Researcher: The target is a DUF2750 domain-containing protein from the Alteromonas/Salinimonas group, and the binder is a 64-residue minibinder.

Target sequence: MFPETVTPSLSEAVLLQAAKLTPEERLELFLQYVGKANALWTLAGESGFIMLEPEDESSEDNIGALLPIWPHQDLIGLWSRAQETGASPTSIDLEDFINTWLPGLATNDVALVVCPVGEDQTGMVLSANELLQSLTEEAR

Starting binder sequence: QYRYFSENGEGGRGWRLLRNPEFFLLIYRMIIEAKYENGEISKEEFEYLMRELRELYEYLKRNQ

Here is the predicted structure of the unmutated complex.
Amino acid sequence: MFPETVTPSLSEAVLLQAAKLTPEERLELFLQYVGKANALWTLAGESGFIMLEPEDESSEDNIGALLPIWPHQDLIGLWSRAQETGASPTSIDLEDFINTWLPGLATNDVALVVCPVGEDQTGMVLSANELLQSLTEEAR
Amino acid sequence: QYRYFSENGEGGRGWRLLRNPEFFLLIYRMIIEAKYENGEISKEEFEYLMRELRELYEYLKRNQ
Repeated sequence: MFPETVTPSLSEAVLLQAAKLTPEERLELFLQYVGKANALWTLAGESGFIMLEPEDESSEDNIGALLPIWPHQDLIGLWSRAQETGASPTSIDLEDFINTWLPGLATNDVALVVCPVGEDQTGMVLSANELLQSLTEEAR
Repeated sequence: QYRYFSENGEGGRGWRLLRNPEFFLLIYRMIIEAKYENGEISKEEFEYLMRELRELYEYLKRNQ
């Protein structure tokens, strides 16, 4: 069971549980946990934030770029690409995310992929405006 | 409304890693502006940091 309170580290059992959740369940987990932690995590290196773009610009989904985000830094290690990036976990204060990041992501047509981990490496994709709306609804 | 990300994408397409220095610099610009508006830094420090940020942008742009 994912912790009800903010913790500095996650046990192996908690990590394995999170990896078995569906993308929808991990989105719900993300929304609930970041509201308590007042922070979320992404990957950044010297040359900027790690993002994903489609290899083929045939865009039936119109997804130009994705910023991966996680509710806890320990979950990043379950993402299959994490070591390949050479980047470091970087925390983002939730207020900065809402007030600065999401507006900037929306302006630059960057969507979010929430907590891509586990065997299937899937995650829910939300536009910046959709995620902002979900974060606002969770806080009520 | 919601869509799903998959490592290999539908139709056999994949996703490649992208480093985005323009977005990185945009976010830091917005943070510096907020600190100045909040009174956390002086006008002189704000102008200094904005010059440093522009120099970094030009460096990163040349080294891509």

Where is the site?

Modeller: It spans target strands around L52 and V125, a loop containing F49 and M51, and helices carrying R81 and W101. Every structure and binding outcome here is computed, and none is measured. Each variant is compared with the template, the best design so far.

Researcher: True or false: L17V, in the binder's second strand, weakens binding.

Modeller: False; predicted binding barely shifts, so the template stays. The starting binder cannot be placed reliably on the target, leaving no old contacts to compare. The valine only grazes the target around L52 and R81.

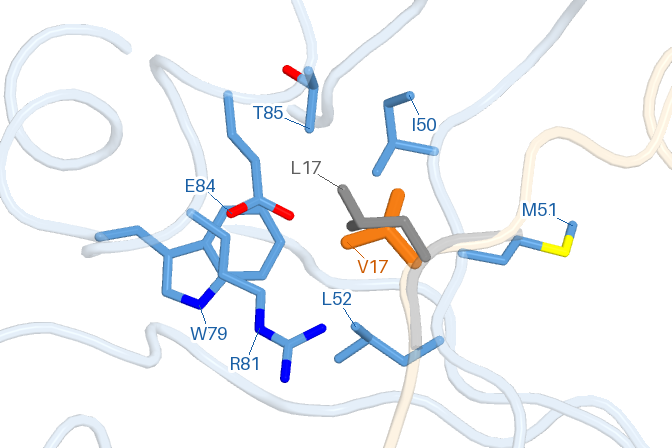
L17V near target I50, L52 and R81, with the old side chain gray, the new one orange and target residues blue. Each close-up shows one of several predicted models, with close polar atoms joined by dashes; the text counts only contacts that most of the models share.

Researcher: Does I27P, in the first helix, undermine the template?

Modeller: No, it improves predicted binding and is carried forward. Where the pose was uncertain, proline now rests against target F49, M51 and W101. Proline often disrupts helices, but its compact, nonpolar ring may suit this hydrophobic patch.

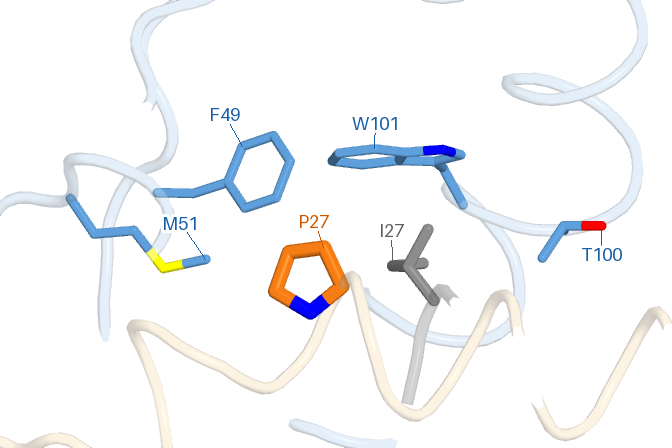
I27P beside target F49, M51, T100 and W101.

Researcher: Imagine a version differing only by F5Y+P27V. How would its affinity compare?

Modeller: Predicted affinity is far lower. In the template, F5 on the first strand lies against target L52, L66, V113, P116 and Q121, while P27 occupies its hydrophobic patch. The variant has no dependable pose, and this pair alone cannot show which change is responsible.

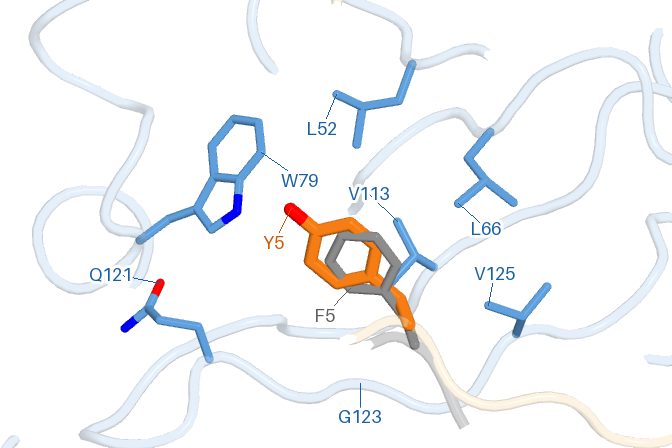
F5Y with target L52, L66, V113 and G123.

Researcher: Would I regret ordering R19I, binding-wise?

Modeller: Not really; predicted binding is about the same, and the template stays. Both arginine and isoleucine at this loop position merely brush target E53, which may be why losing the positive charge matters little.

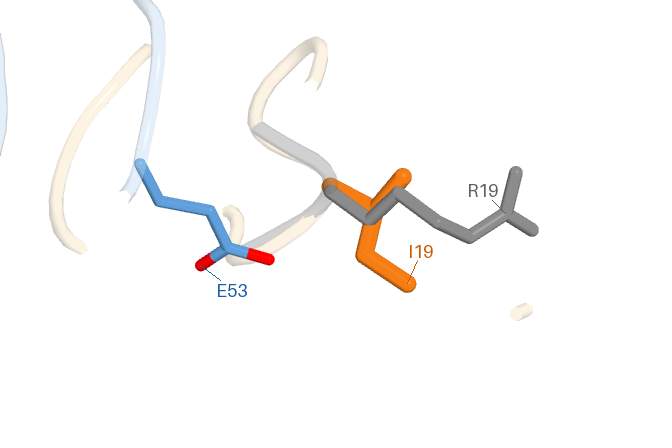
R19I beside target E53.

Researcher: What is the net effect of L26V?

Modeller: A net loss in predicted binding. Both residues touch target N108 from the binder's first helix, but binder F5 loses its contact with target L66. Valine is shorter and less favorable in helices, so it may shift how the binder sits.

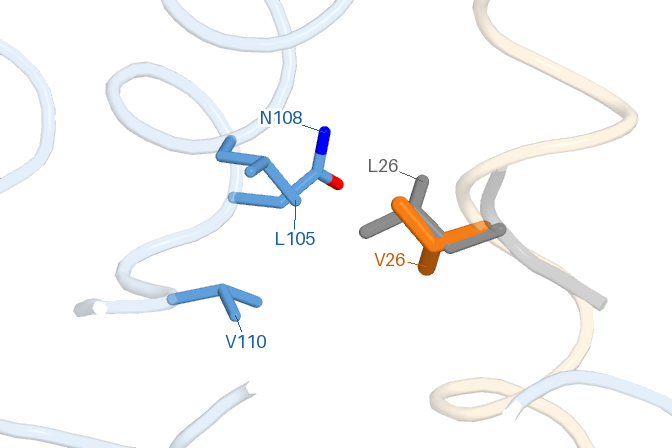
L26V near target L105, N108 and V110.

Researcher: True or false: F24L, in the same helix, makes a weaker binder.

Modeller: False, it is predicted to bind far more strongly and becomes the template. The backbone hydrogen bond to target F49 persists, while side-chain contact moves from target G48 to M51. Binder E7 also gains a hydrogen bond to target S80. Removing the bulky ring may let the helix settle better against this target loop.

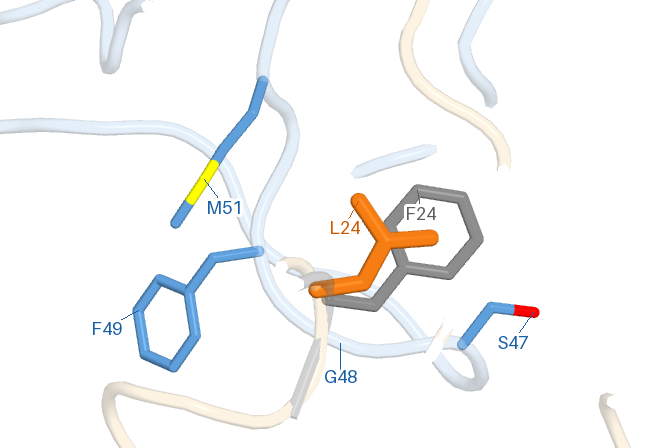
F24L with target S47, G48, F49 and M51.

Researcher: Does R3K+P27K undermine what the template does well?

Modeller: Yes, predicted binding falls sharply. Binder R3, in the first strand, normally pairs its backbone with target V125 and forms a salt bridge to target E130, but this variant cannot be placed with confidence. Lysine preserves the charge at position 3 while bringing charge to the hydrophobic patch at 27. The latter seems more damaging, though neither change is isolated.

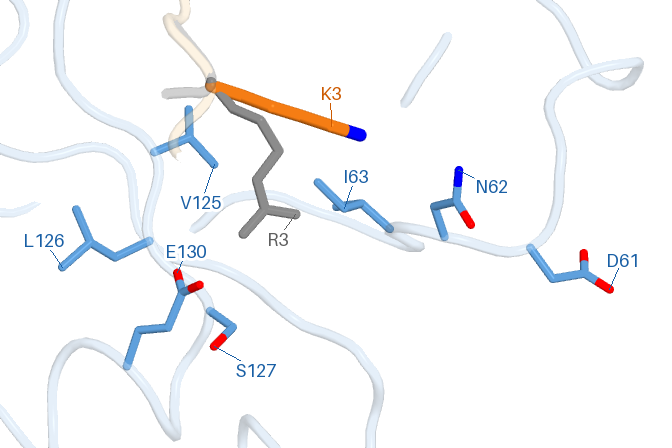
R3K near target D61, V125 and E130.

Researcher: Suppose the only difference is L24V. How does affinity compare?

Modeller: Predicted affinity is comparable, and leucine stays. Valine keeps the backbone bond to target F49 but loses target M51. Elsewhere, binder R3 gains target I63 and binder L17 loses target R81. This suggests that leucine's advantage over phenylalanine owes more to removing the ring than to touching M51.

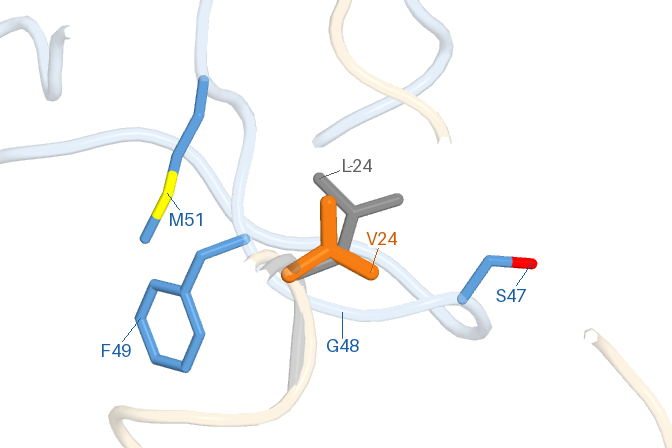
L24V beside target G48, F49 and M51.

Researcher: Is L18P something I'd regret ordering?

Modeller: Probably; predicted binding gets worse. Binder L18, in a loop, makes a backbone hydrogen bond with target M51 and contacts target M51, L52, E53 and A65. Proline touches target I50, M51 and E53, but the bond disappears. Its lack of an amide hydrogen is a plausible cause.

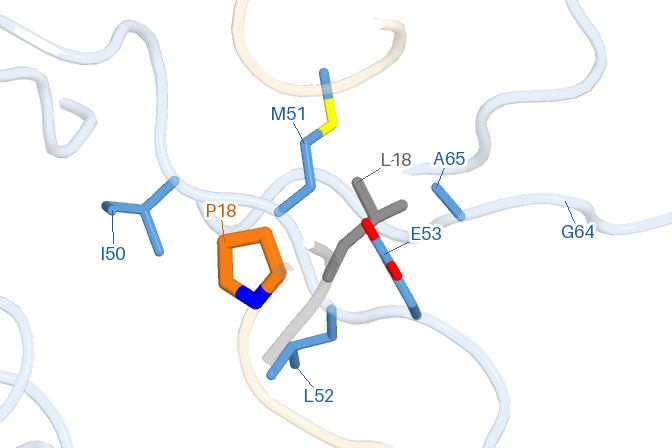
L18P with target I50, M51, L52 and E53.

Researcher: What is the net effect of putting isoleucine back with P27I?

Modeller: A large loss in predicted binding. Isoleucine still meets target F49 and W101, but trades target M51 for L105. Binder L24 loses both its backbone bond to target F49 and its contact with target M51, and binder L18 loses target A65. Proline seems to seat this stretch so that its neighbors can engage.

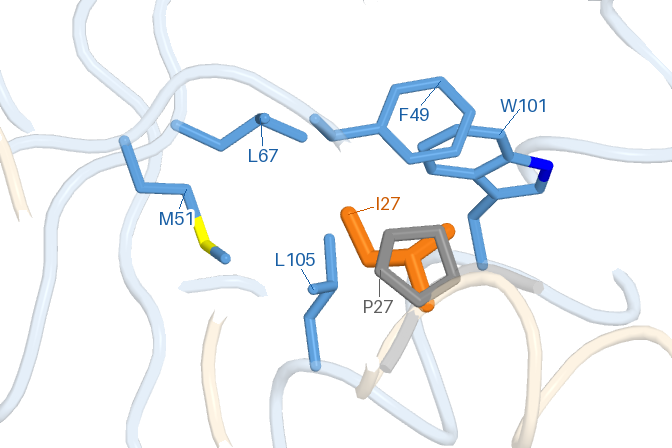
P27I among target F49, M51, W101 and L105.

Researcher: True or false: F5L+L56N weakens binding.

Modeller: False; computed binding hardly moves, and the template stays. Binder position 5 gives up its hydrophobic contacts and its backbone bond to target G123, while position 56, in the second helix, loses only a glancing touch on target E46. Binder E7 loses hydrogen bonds to target W79 and S80, and binder R29 gains one to target N108. The contacts do not explain why so much loss is tolerated.

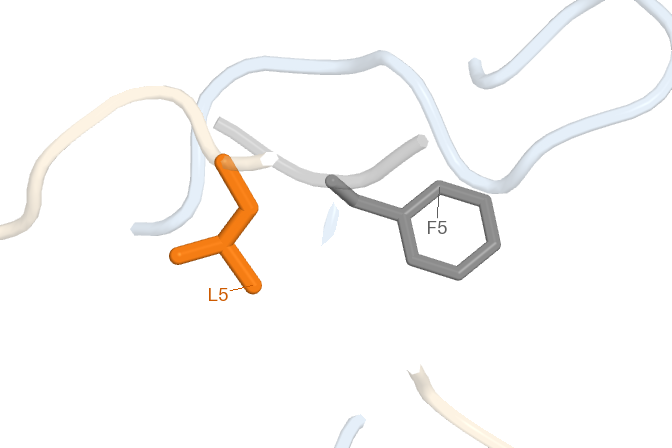
F5L with the old binder laid onto the new pose and no target residue close enough to draw.

Researcher: Does F5A alone undermine the template?

Modeller: No, it keeps pace in the predictions, without displacing the template. Alanine gives up the ring's hydrophobic contacts and only skims target G123. Binder R3 and Y4 lose contacts too, while binder W15 gains target I63. Despite its extensive packing, the phenylalanine appears dispensable.

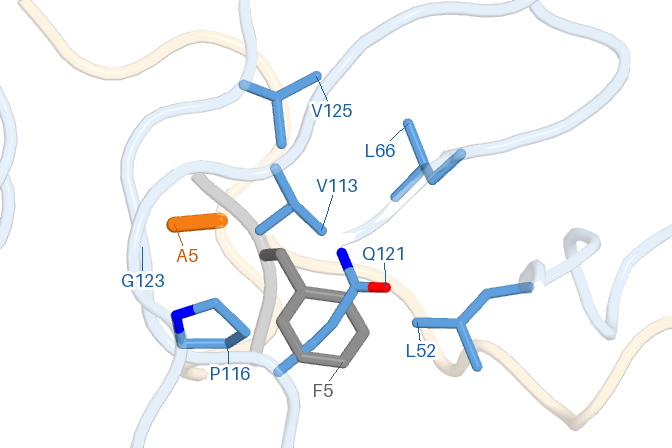
F5A near target L52, L66, V113 and G123.

Researcher: Picture the template with only I31V. How would its affinity compare?

Modeller: Expected affinity is roughly unchanged, so isoleucine stays. Both residues reach target W101 from the first helix, suggesting that the extra carbon adds little. Binder R3 also gains a salt bridge to target D61, without evident benefit.

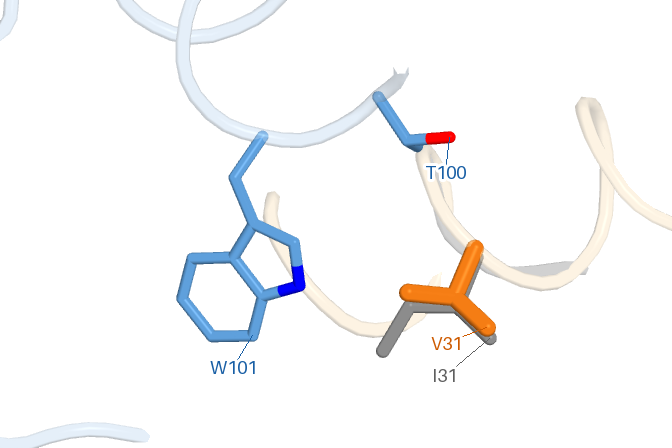
I31V beside target T100 and W101.

Researcher: Would I regret ordering L18F?

Modeller: Probably; predicted binding is far worse. Yet phenylalanine retains leucine's backbone bond to target M51 and all its packing partners. Binder L24 loses target M51, while binder R13 and R16 gain polar contacts with target D56 and E55, respectively. The ring may crowd this loop, but the contacts do not account for so large a drop.

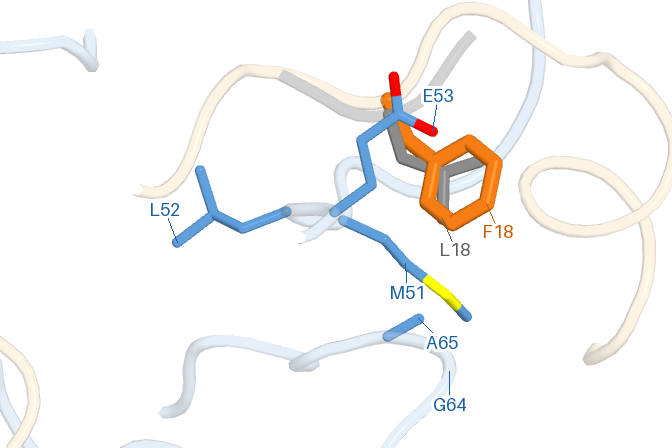
L18F with target M51, L52, E53 and A65.

Researcher: What is the net effect of Y4M, in the first strand?

Modeller: No net effect is predicted, and tyrosine stays. Methionine keeps target P23 but loses contact with target M124 and E24, including the hydrogen bond to E24. Binder R3 gains a salt bridge to target D61. Either that compensates or the tyrosine's extra contacts contribute little.

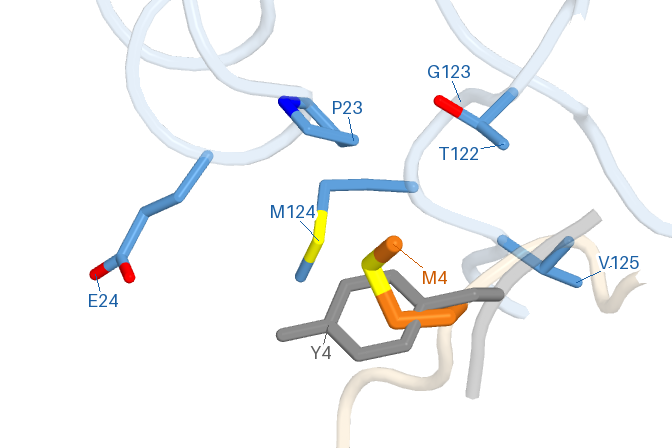
Y4M near target P23, E24 and M124.

Researcher: True or false: L24E+L60K makes a weaker binder.

Modeller: False; modelled binding barely shifts, and neither change is kept. Glutamate loses target M51 but preserves the backbone bond to target F49, as valine does. In the second helix, lysine keeps leucine's contact with target S47 and adds a hydrogen bond to its backbone. Both positions appear to tolerate charge, at least together.

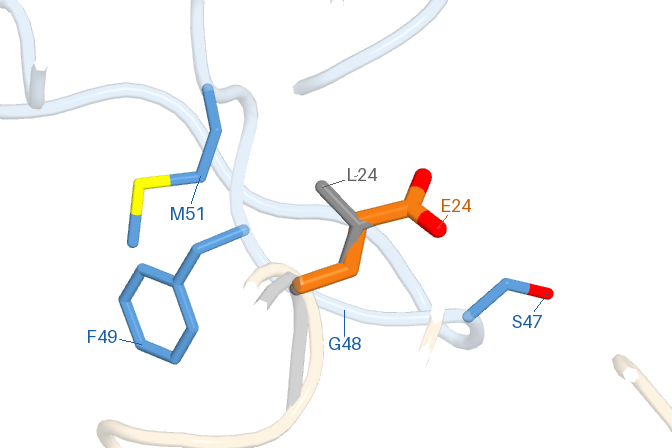
L24E beside target S47, F49 and M51.

Researcher: Does F5Y+L18S undermine what the template does well?

Modeller: No, it builds on it, improving predicted binding and becoming the template. Tyrosine retains phenylalanine's contacts. Serine keeps the backbone bond to target M51 and still touches target M51 and E53, but releases target L52 and A65. Binder F23 gains target M51 and G64, and binder W15 gains target I63, while binder E7 loses a hydrogen bond to target W79. A smaller residue at 18 may let its neighbors approach, but neither change can be credited alone.

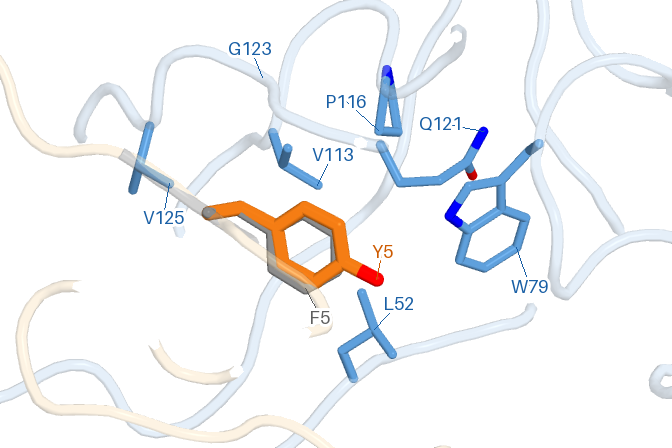
F5Y among target L52, V113, P116 and G123.

Researcher: Imagine adding only L17F. How would affinity compare?

Modeller: Predicted affinity is comparable, so leucine stays. The ring keeps leucine's contacts with target R81, E84 and T85 and adds target I50, L52 and W79. Binder E7 also regains its bond to target W79. Here, broader contact brings no clear gain.

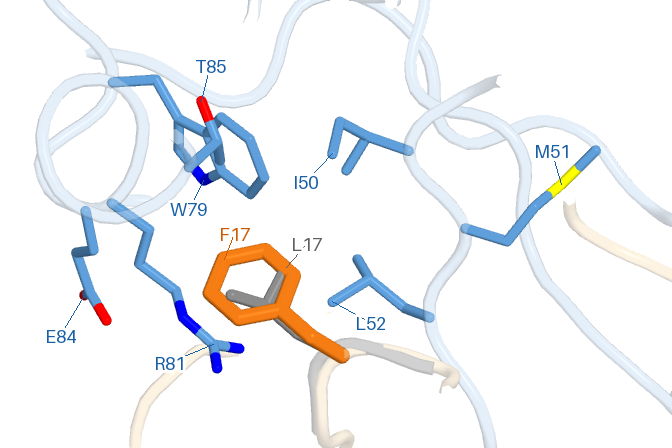
L17F with target I50, L52, W79 and R81.

Researcher: Which design is best overall?

Modeller: The one carrying F5Y+L18S+F24L+P27 in place of the original isoleucine, or F5Y+L18S+F24L+I27P relative to the start. It has a confidently modelled interface and is predicted to bind far better than the starting binder.

Its sequence: QYRYYSENGEGGRGWRLSRNPEFLLLPYRMIIEAKYENGEISKEEFEYLMRELRELYEYLKRNQ

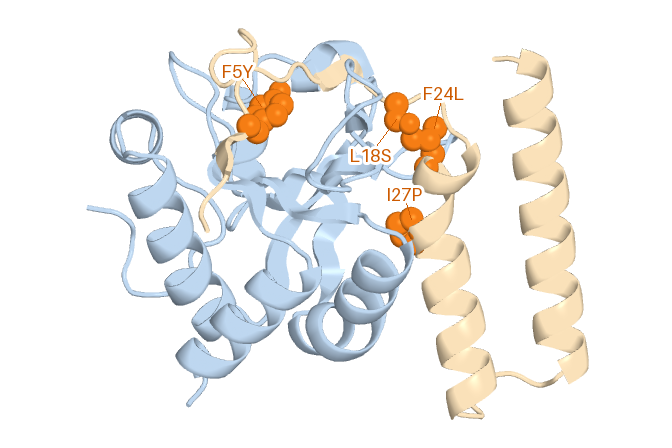
The final complex, with the target pale blue, the binder pale orange and side chains that differ from the start as orange spheres.

Researcher: What does this target want from a binder?

Modeller: The predictions favor a helix seated against target F49, M51 and W101, with proline at binder position 27. Isoleucine there is much poorer, as are the paired variants containing valine or lysine. At binder position 24 they favor a nonaromatic residue, such as leucine or valine, with its backbone bond to target F49 intact. At 26 they prefer leucine to valine.

They also favor a backbone bond from binder position 18 to target M51, with a modest side chain: leucine or, better, serine together with tyrosine at 5. Backbone bonds from binder R3, Y5, G14 and R16 extend the modelled interface, although binder positions 4, 5, 17, 19 and 31 each tolerate a different side chain. The main things to avoid are replacing P27, putting phenylalanine at 18 or 24, and putting proline at 18.